# Fitting a helical minibinder to a halobacterial HPr

The surface this minibinder covers is made of two short helical stretches and the loops leading into them. One stretch presents an arginine among mostly small or polar neighbors, while the other exposes a greasy methionine and leucine side by side. They belong to an HPr-family phosphocarrier protein from Halobacteria.

Target sequence: MERTVTVVPEAGLHARPASKLVQTANRFDADVSIGRANDGDDGLVRADSMLSVSGLNVGHGESVRVVAEGAEAADALDAVCDLLTSEVEEGKESESDDTESADDGGDPT

Starting binder, 88 residues: SKFMRVLRKLTAMYKTAKARMNGTDDIGEVRRINERTAKRMDNLVFGTPFSEKDQDRMYEEHSKIALAMLAVYRAKMAVLLARQAANN

Folding the sequences together gives this model.
Amino acid sequence: MERTVTVVPEAGLHARPASKLVQTANRFDADVSIGRANDGDDGLVRADSMLSVSGLNVGHGESVRVVAEGAEAADALDAVCDLLTSEVEEGKESESDDTESADDGGDPT
Amino acid sequence: SKFMRVLRKLTAMYKTAKARMNGTDDIGEVRRINERTAKRMDNLVFGTPFSEKDQDRMYEEHSKIALAMLAVYRAKMAVLLARQAANN
């Protein structure tokens, strides 16, 4: 299964986004490939390898094709594409509010 | 420091892979060395916790070493593929 997305990070796939992509692809029981949208199948490289992703040289605003196969292909595709389209432009920090309100000390004495 | 220890290990892995790729004329072995070394580097970097600042520096150094190894791989493959074509 596959999806085409536009790379949102202003710096494109540089060291940090590339490293995050590789780590994400490695979490799933799936074979994930990525390439420039216009390069066809010959342009696809392994998304689970820093060597391959670093050599891709994809910039901000470019379209990439992500291909995933395997037991967790759909989950891998979603996670990888979410990374590629994450809003980190202009150096603004996107902070998720991952707040659990169930914090009580549990200390009646 | 843990950062320098890992960086020295990555550099040694690169140098070993470069020497091994250049020391064989077997295209399949060149591909295998490149692939296995890249995976070992990834496992080392991603499996080692660093401080926030050192992690960012390590992402940069890892990327530089990966590009250097890719350049060695591509240059070696170009020579071997050209040699193969000339023998046909």

The binder docks with its second and third helices. From helix 2, Ala38 touches target Leu51, Asp42 hydrogen-bonds to the backbone of target Met50, and Phe46 lies across target Ser19, Val22 and Gln23. From helix 3, Asp56 forms a salt bridge with target Arg16 and Tyr59 rests against the same arginine, while later turns cover the target's Met50 and Leu51.

None of these binders has been made or assayed, so every structure and outcome here is a prediction. Each mutant is built on and compared with the best design so far, called the template. Its substitutions carry forward only if it becomes the new template.

## 1. N34I and A66M

With N34I and A66M, the mutant is expected to be a stronger binder than the starting design. In helix 2, Asn34 only grazes target Leu51, whereas isoleucine packs against it. In helix 3, Met66 meets target Met50 and Leu51 as alanine did, but with a longer side chain. Covering this greasy pair more fully probably helps, though the credit cannot be divided. This mutant becomes the template.

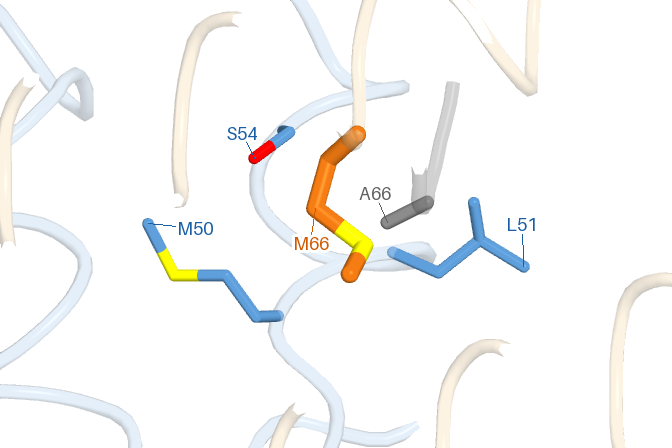
A66M beside target Met50, Leu51 and Ser54, with the old side chain in gray, the new one in orange and target residues in blue. These views use one predicted model apiece and draw its polar contacts as dashes; the text goes by what most predictions agree on, which may be fewer bonds.

## 2. I34T and Y59F

Combining I34T with Y59F gives a much poorer predicted binder. Thr34 still touches target Leu51, though with a smaller, more polar side chain. Phe59 keeps the tyrosine's contacts with target Arg16 and Ser19 but leaves Ala15, and the binder shifts on the target. Either substitution, or the pairing, could be responsible.

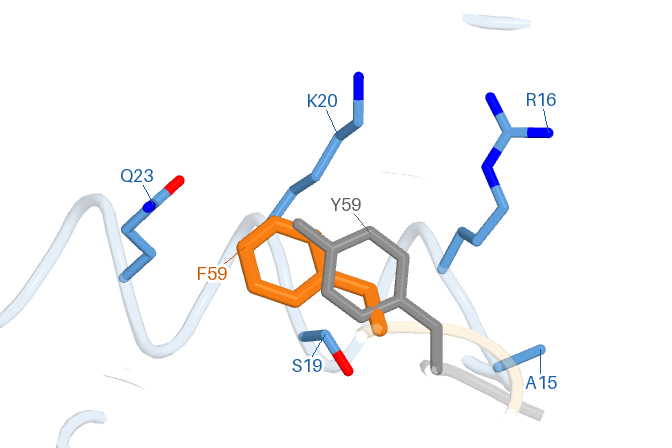
Y59F with target Ala15, Arg16, Ser19, Lys20 and Gln23.

## 3. I34V and A38Y

The mutant carrying I34V and A38Y is expected to be a far weaker binder. It has no reliably modelled placement, so there are no new contacts to read. In the template, both positions face target Leu51. Valine trims just one carbon, while tyrosine puts a large ring where a methyl group sat, making crowding at 38 a plausible but unproven cause.

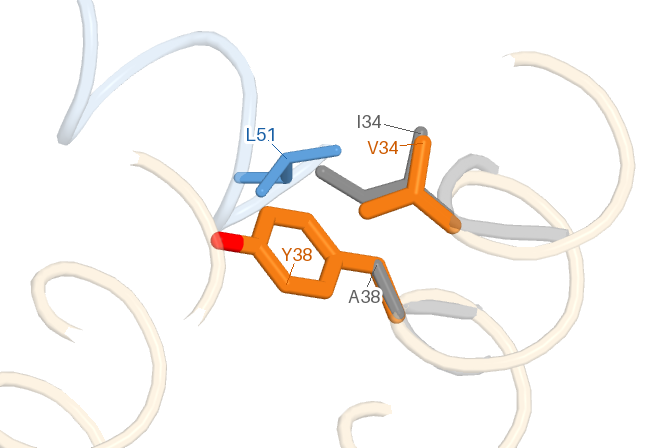
A38Y and I34V laid onto the template's pose, near target Leu51.

## 4. S63L

S63L yields a better predicted binder. The binder's Ser63, in helix 3, touches only target Ala15. Leucine keeps that contact and also reaches Met50 and Ser54, so the gain likely comes from spanning the space between the target's two stretches. The template now carries Leu63.

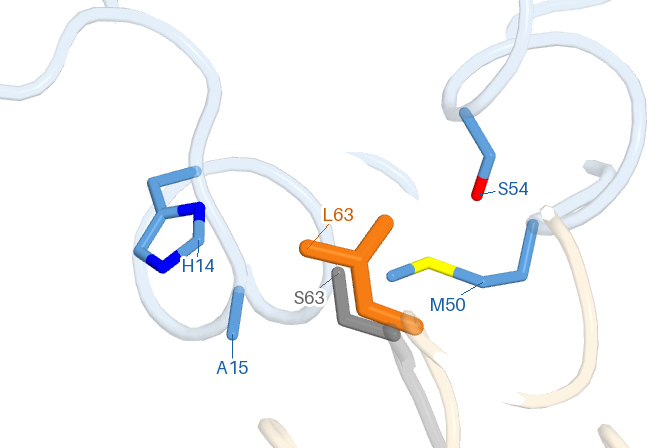
S63L among target His14, Ala15, Met50 and Ser54.

## 5. F46L and E52Q

Together, F46L and E52Q make a much poorer predicted binder. The binder's Phe46 covers target Ser19, Val22 and Gln23, but leucine reaches only Gln23. Glu52 merely brushes Glu90 and Gly91 in the target's tail, and glutamine finds no lasting partner. The lost ring is the more obvious suspect, although two things have changed.

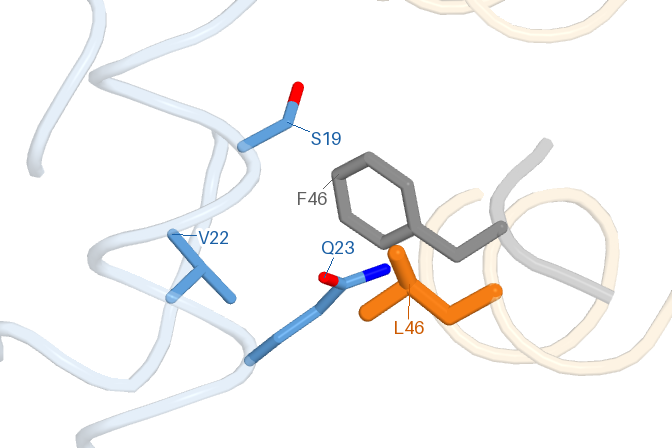
F46L next to target Ser19, Val22 and Gln23.

## 6. F46L

On its own, F46L is expected to give a weaker binder. Here Leu46 holds on to target Val22 and Gln23 but loses Ser19. Leucine is hydrophobic too, so the broad, flat shape of a ring seems to matter on this helix face. The drop is smaller than in mutant 5, suggesting that E52Q adds to the cost there.

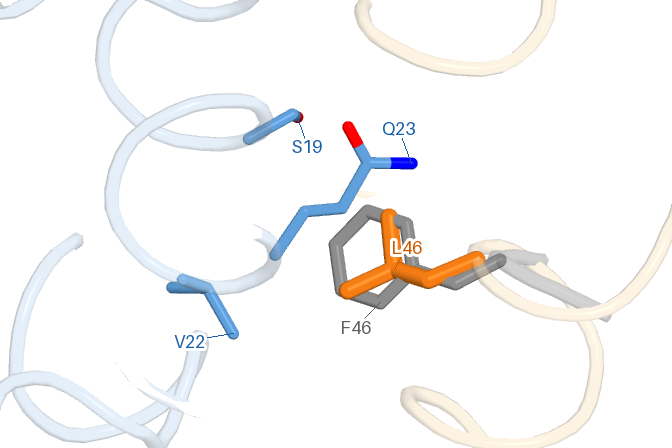
F46L facing target Ser19, Val22 and Gln23.

## 7. Q55E and L63D

Introducing Q55E and L63D produces a better predicted binder. The binder's Gln55 has no consistent partner, but glutamate forms a salt bridge with target Arg16, joining Asp56. Asp63 retains leucine's packing against target Ala15 and Met50 and hydrogen-bonds to His14 and Ser54. Binder Leu67 also gains contact with target His14.

Burying a carboxylate is usually costly, and these polar partners may be what pays for it. Both substitutions enter the template, with their separate contributions unknown.

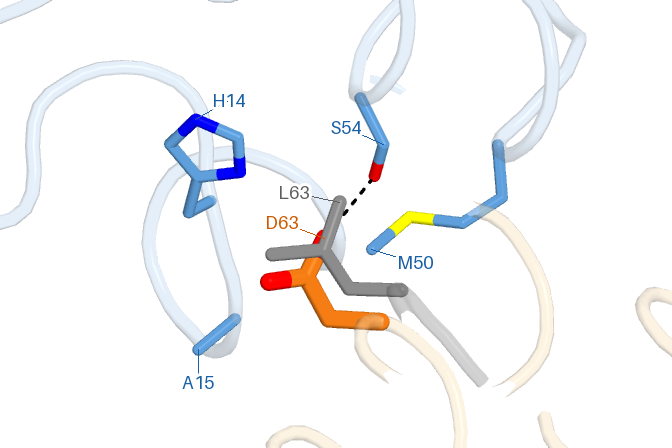
L63D surrounded by target His14, Ala15, Met50 and Ser54.

## 8. M69R

The M69R mutant is expected to be a weaker binder. Methionine and arginine alike only skim target Leu51 from this spot in helix 3, and elsewhere binder Glu60 loses touch with target Ala15. A charge may be unwelcome beside the greasy patch, but the contacts offer no clear explanation.

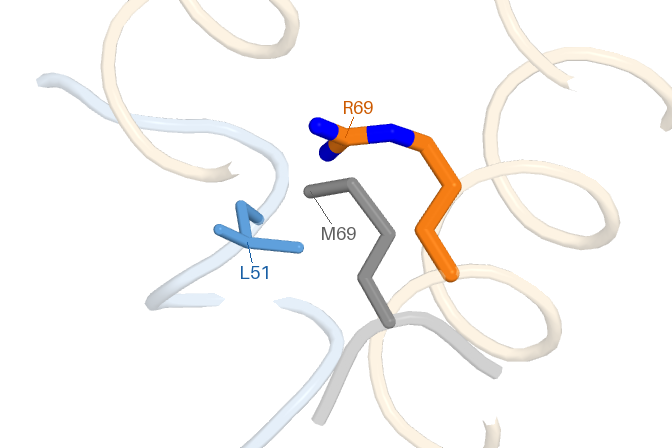
M69R near target Leu51.

## 9. F46K and E52D

A far poorer predicted binder results from F46K with E52D. Lys46 keeps none of phenylalanine's contacts with target Ser19, Val22 and Gln23, and position 52 stays unengaged. The binder shifts, bringing its Tyr59 against target Lys20 and breaking the bridge from its Glu55 to target Arg16. A flexible, charged chain probably cannot replace the ring, though E52D may contribute.

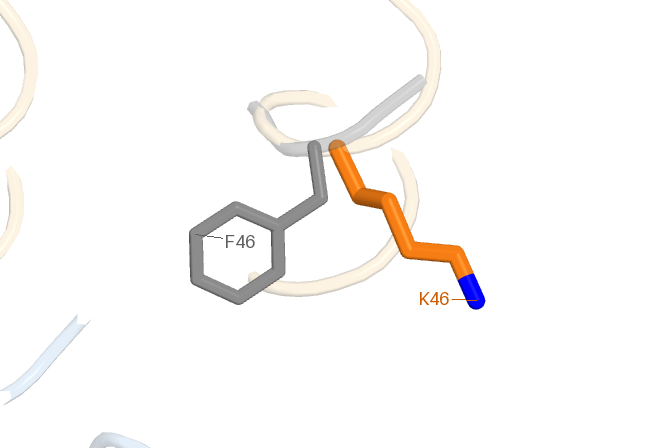
F46K with the old binder laid onto the new pose, where no target residue is close enough to draw.

## 10. D42T and E52W

With D42T and E52W, the mutant is expected to bind about as well as the template. Thr42 gives up aspartate's hydrogen bond to the backbone of target Met50, and binder Asp63 also loses contact with that methionine. Meanwhile, the previously idle position 52 packs its tryptophan against target Arg16 and Lys92 and makes a backbone hydrogen bond to Arg16. Gains and losses may cancel, and neither substitution is kept.

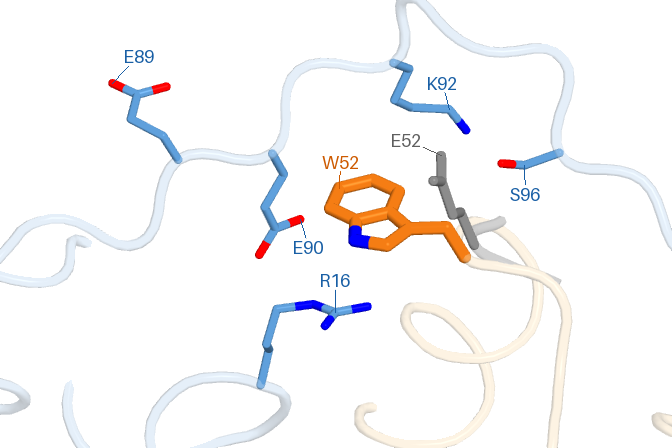
E52W with target Arg16, Glu89, Glu90, Lys92 and Ser96, the old binder laid onto the new pose.

## 11. D56Y and D63S

Pairing D56Y with D63S is expected to make a much weaker binder. Tyr56 leans on target Arg16 but cannot form a salt bridge, and the bridge from binder Glu55 disappears too. Ser63 hydrogen-bonds to the backbone of target Ala15 while giving up His14, Met50 and Ser54. Binder Tyr59 and Glu60 also let go of target Ala15. Removing both acids appears to loosen this whole part of helix 3.

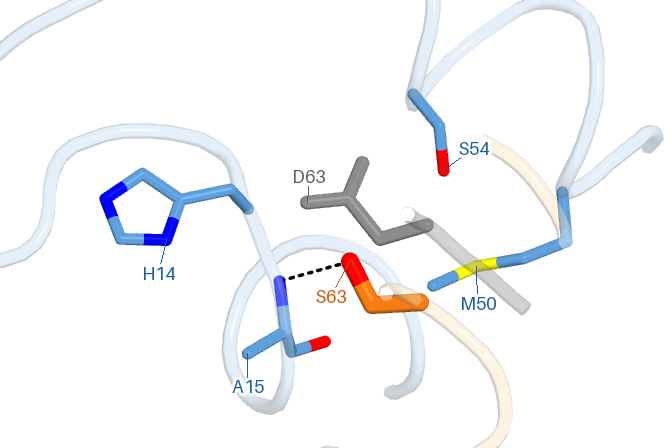
D63S with target His14, Ala15, Met50 and Ser54.

## 12. F46H and Y59F

F46H plus Y59F is neither a better nor a poorer predicted binder. His46 touches target Val22 and Gln23 but not Ser19. Phe59 keeps target Ala15, Arg16 and Ser19, losing the hydrogen bond that tyrosine makes to Gln23 in this template.

Histidine reaches the same residues as leucine in mutant 6 yet is tolerated, hinting that a flat ring counts. The tyrosine hydroxyl also looks dispensable here, which casts some suspicion on I34T in mutant 2.

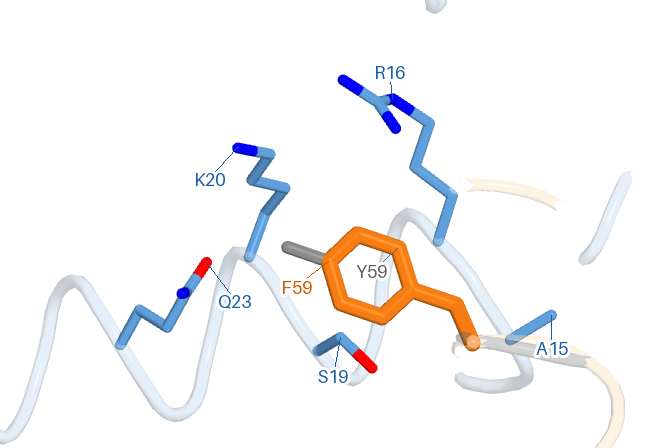
Y59F with target Ala15, Arg16, Ser19, Lys20 and Gln23, the old binder laid onto the new pose.

## 13. E52A and E60V

Making E52A and E60V leaves an equally good predicted binder. Neither glutamate nor alanine at 52 engages the target consistently, and Val60 only grazes the target Ala15 that Glu60 packs against. Unlike the acids facing target Arg16, these two form no salt bridge with the target, which may be why they can be spared.

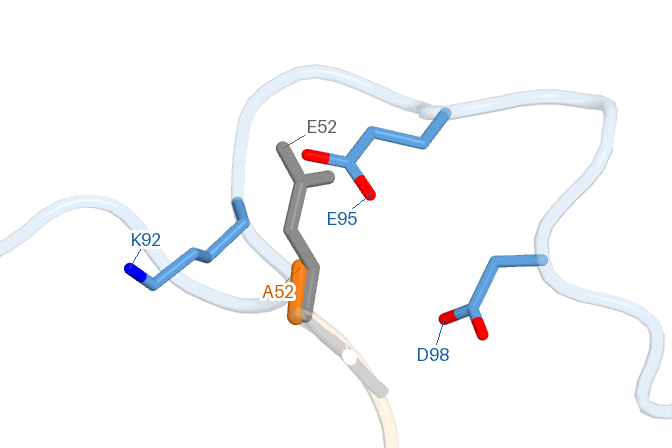
E52A with target Lys92, Glu95 and Asp98, the old binder laid onto the new pose.

## 14. I34V

The I34V mutant is expected to be about as strong a binder as the template. Valine largely withdraws from target Leu51, while binder Leu70 picks up a contact with target Gly55. Since the shorter side chain is tolerated alone, A38Y becomes the likelier cause of mutant 3's result, although the template has changed since then.

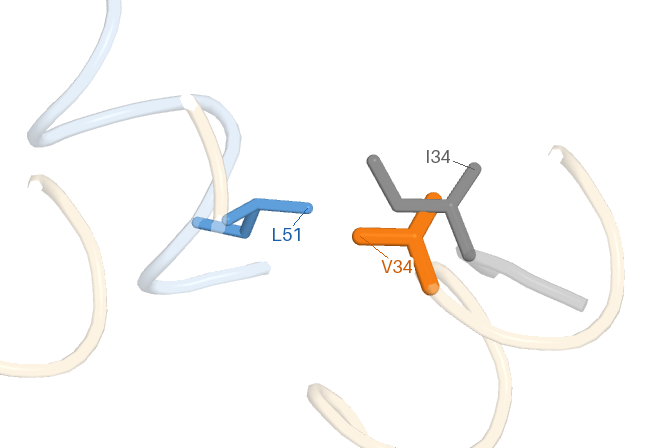
I34V beside target Leu51.

## 15. D42M and L67P

D42M with L67P gives a far poorer predicted binder, and no trustworthy docked structure emerges. Methionine cannot reproduce Asp42's side-chain hydrogen bond to the backbone of target Met50. Proline replaces a leucine that rests on target His14 and Ser54 and, lacking a backbone NH, tends to break helices. As mutant 10 tolerates losing Asp42, damage to helix 3 is the more plausible explanation.

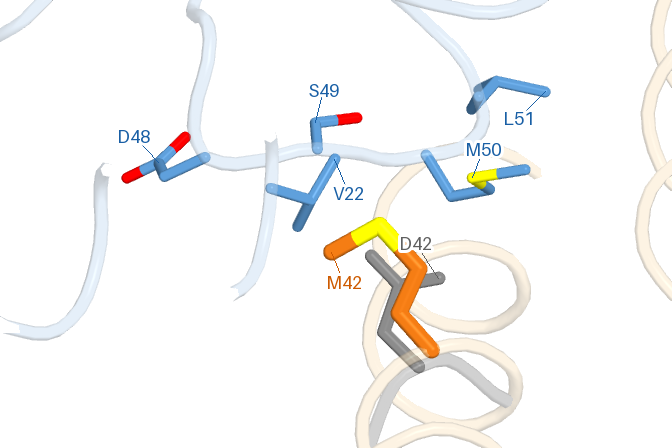
D42M laid onto the template's pose, with target Val22, Asp48, Ser49, Met50 and Leu51.

## 16. M66F

M66F is expected to produce a much weaker binder. Phenylalanine touches the same target residues as methionine, Met50 and Leu51, while binder Glu60 loses target Ala15. That small change hardly accounts for so large a drop. Perhaps a rigid ring fits badly where a slender, flexible chain can mold itself to the target.

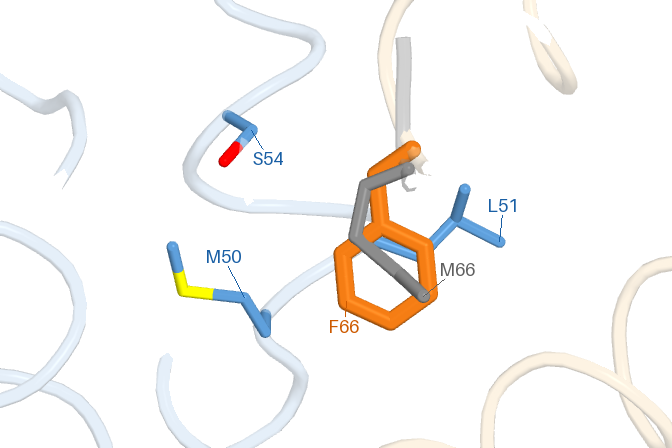
M66F against target Met50, Leu51 and Ser54.

## 17. F46Y

After F46Y, the mutant is a comparable predicted binder. Tyrosine preserves the ring's packing on target Ser19, Val22 and Gln23 and adds a hydrogen bond to Ser19. Binder Asp63 also gains one to the backbone of target Ala15. Such bonds often just replace bonds to water, which could explain the lack of benefit. Phe46 stays.

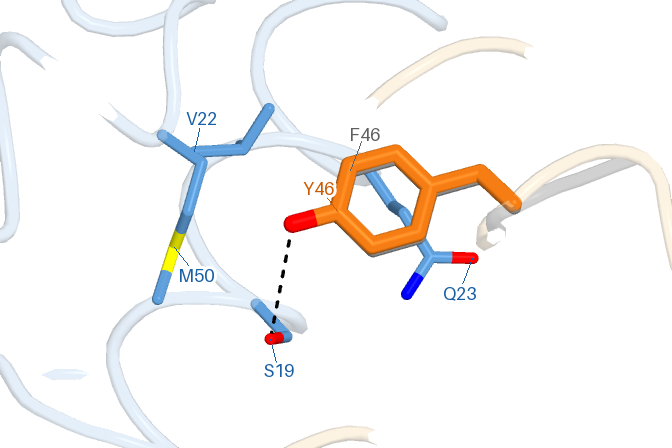
F46Y with target Ser19, Val22, Gln23 and Met50.

## 18. D63H

Substituting D63H makes a poorer predicted binder. His63 packs against target Ala15, Met50 and Ser54 and still hydrogen-bonds to Ser54, but aspartate's bond to His14 is gone. Binder Leu67 loses target His14 as well, and Glu55 no longer bridges to target Arg16. The bulkier ring may nudge helix 3 away from these partners.

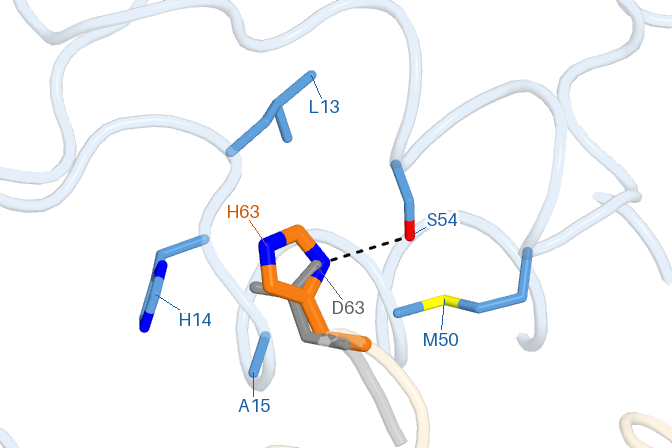
D63H among target Leu13, His14, Ala15, Met50 and Ser54.

## 19. I34L and L67Q

The mutant with I34L and L67Q is expected to be a binder of similar strength. Leu34 packs against target Leu51 as isoleucine does. Gln67 trades leucine's packing on target His14 and Ser54 for hydrogen bonds to Asn57 and to Ser54's side chain and backbone. Binder Asp63 adds a bond to the backbone of target Ala15. This edge of the site seems to accept polar or greasy partners, and the template stands.

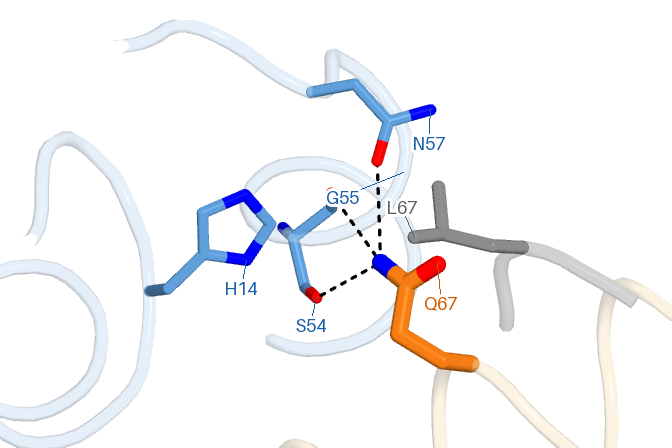
L67Q near target His14, Ser54, Gly55 and Asn57.

## What this HPr asks of a binder

The best design overall is mutant 7, which differs from the start by N34I, Q55E, S63D and A66M. It is expected to be a much stronger binder than the starting design, and its interface is modelled with confidence.

Final sequence: SKFMRVLRKLTAMYKTAKARMNGTDDIGEVRRIIERTAKRMDNLVFGTPFSEKDEDRMYEEHDKIMLAMLAVYRAKMAVLLARQAANN

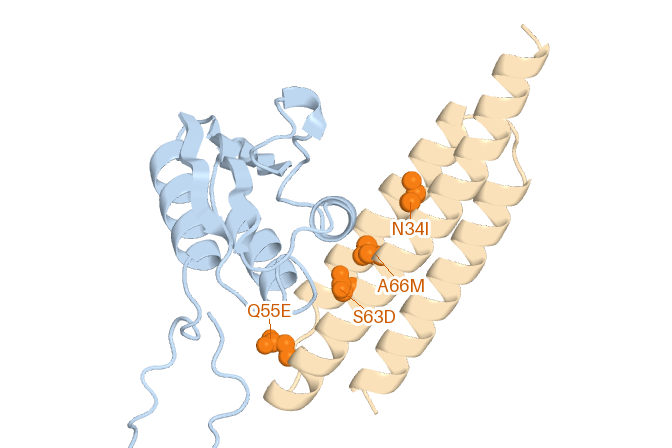
The final complex, with the target in pale blue, the binder in pale orange and the side chains that differ from the start as orange spheres.

Around target Met50 and Leu51, the predictions favor a close-fitting hydrophobic cover. The binder supplies it with isoleucine, valine or leucine at 34, a small alanine at 38 and a flexible methionine at 66, supported by His62 and Leu70. Asp42 bonds to the target backbone here, though its loss is tolerated alongside E52W.

Along the target's other helix, the predictions favor aromatic rings at binder positions 46 and 59, with acids at 55 and 56 facing target Arg16. Between the two regions, binder position 63 does best when it reaches both sides, and the leading design uses aspartate to bond with target His14 and Ser54. Binder positions 60 and 67 appear more forgiving.

The clearest things to avoid in the binder, each predicted to hurt on its own, are leucine at 46, histidine in place of Asp63, phenylalanine at 66 and arginine at 69. Threonine at 34, tyrosine at 38, lysine at 46, proline at 67 and the joint loss of Asp56 and Asp63 also look risky, though that evidence comes only from double mutants.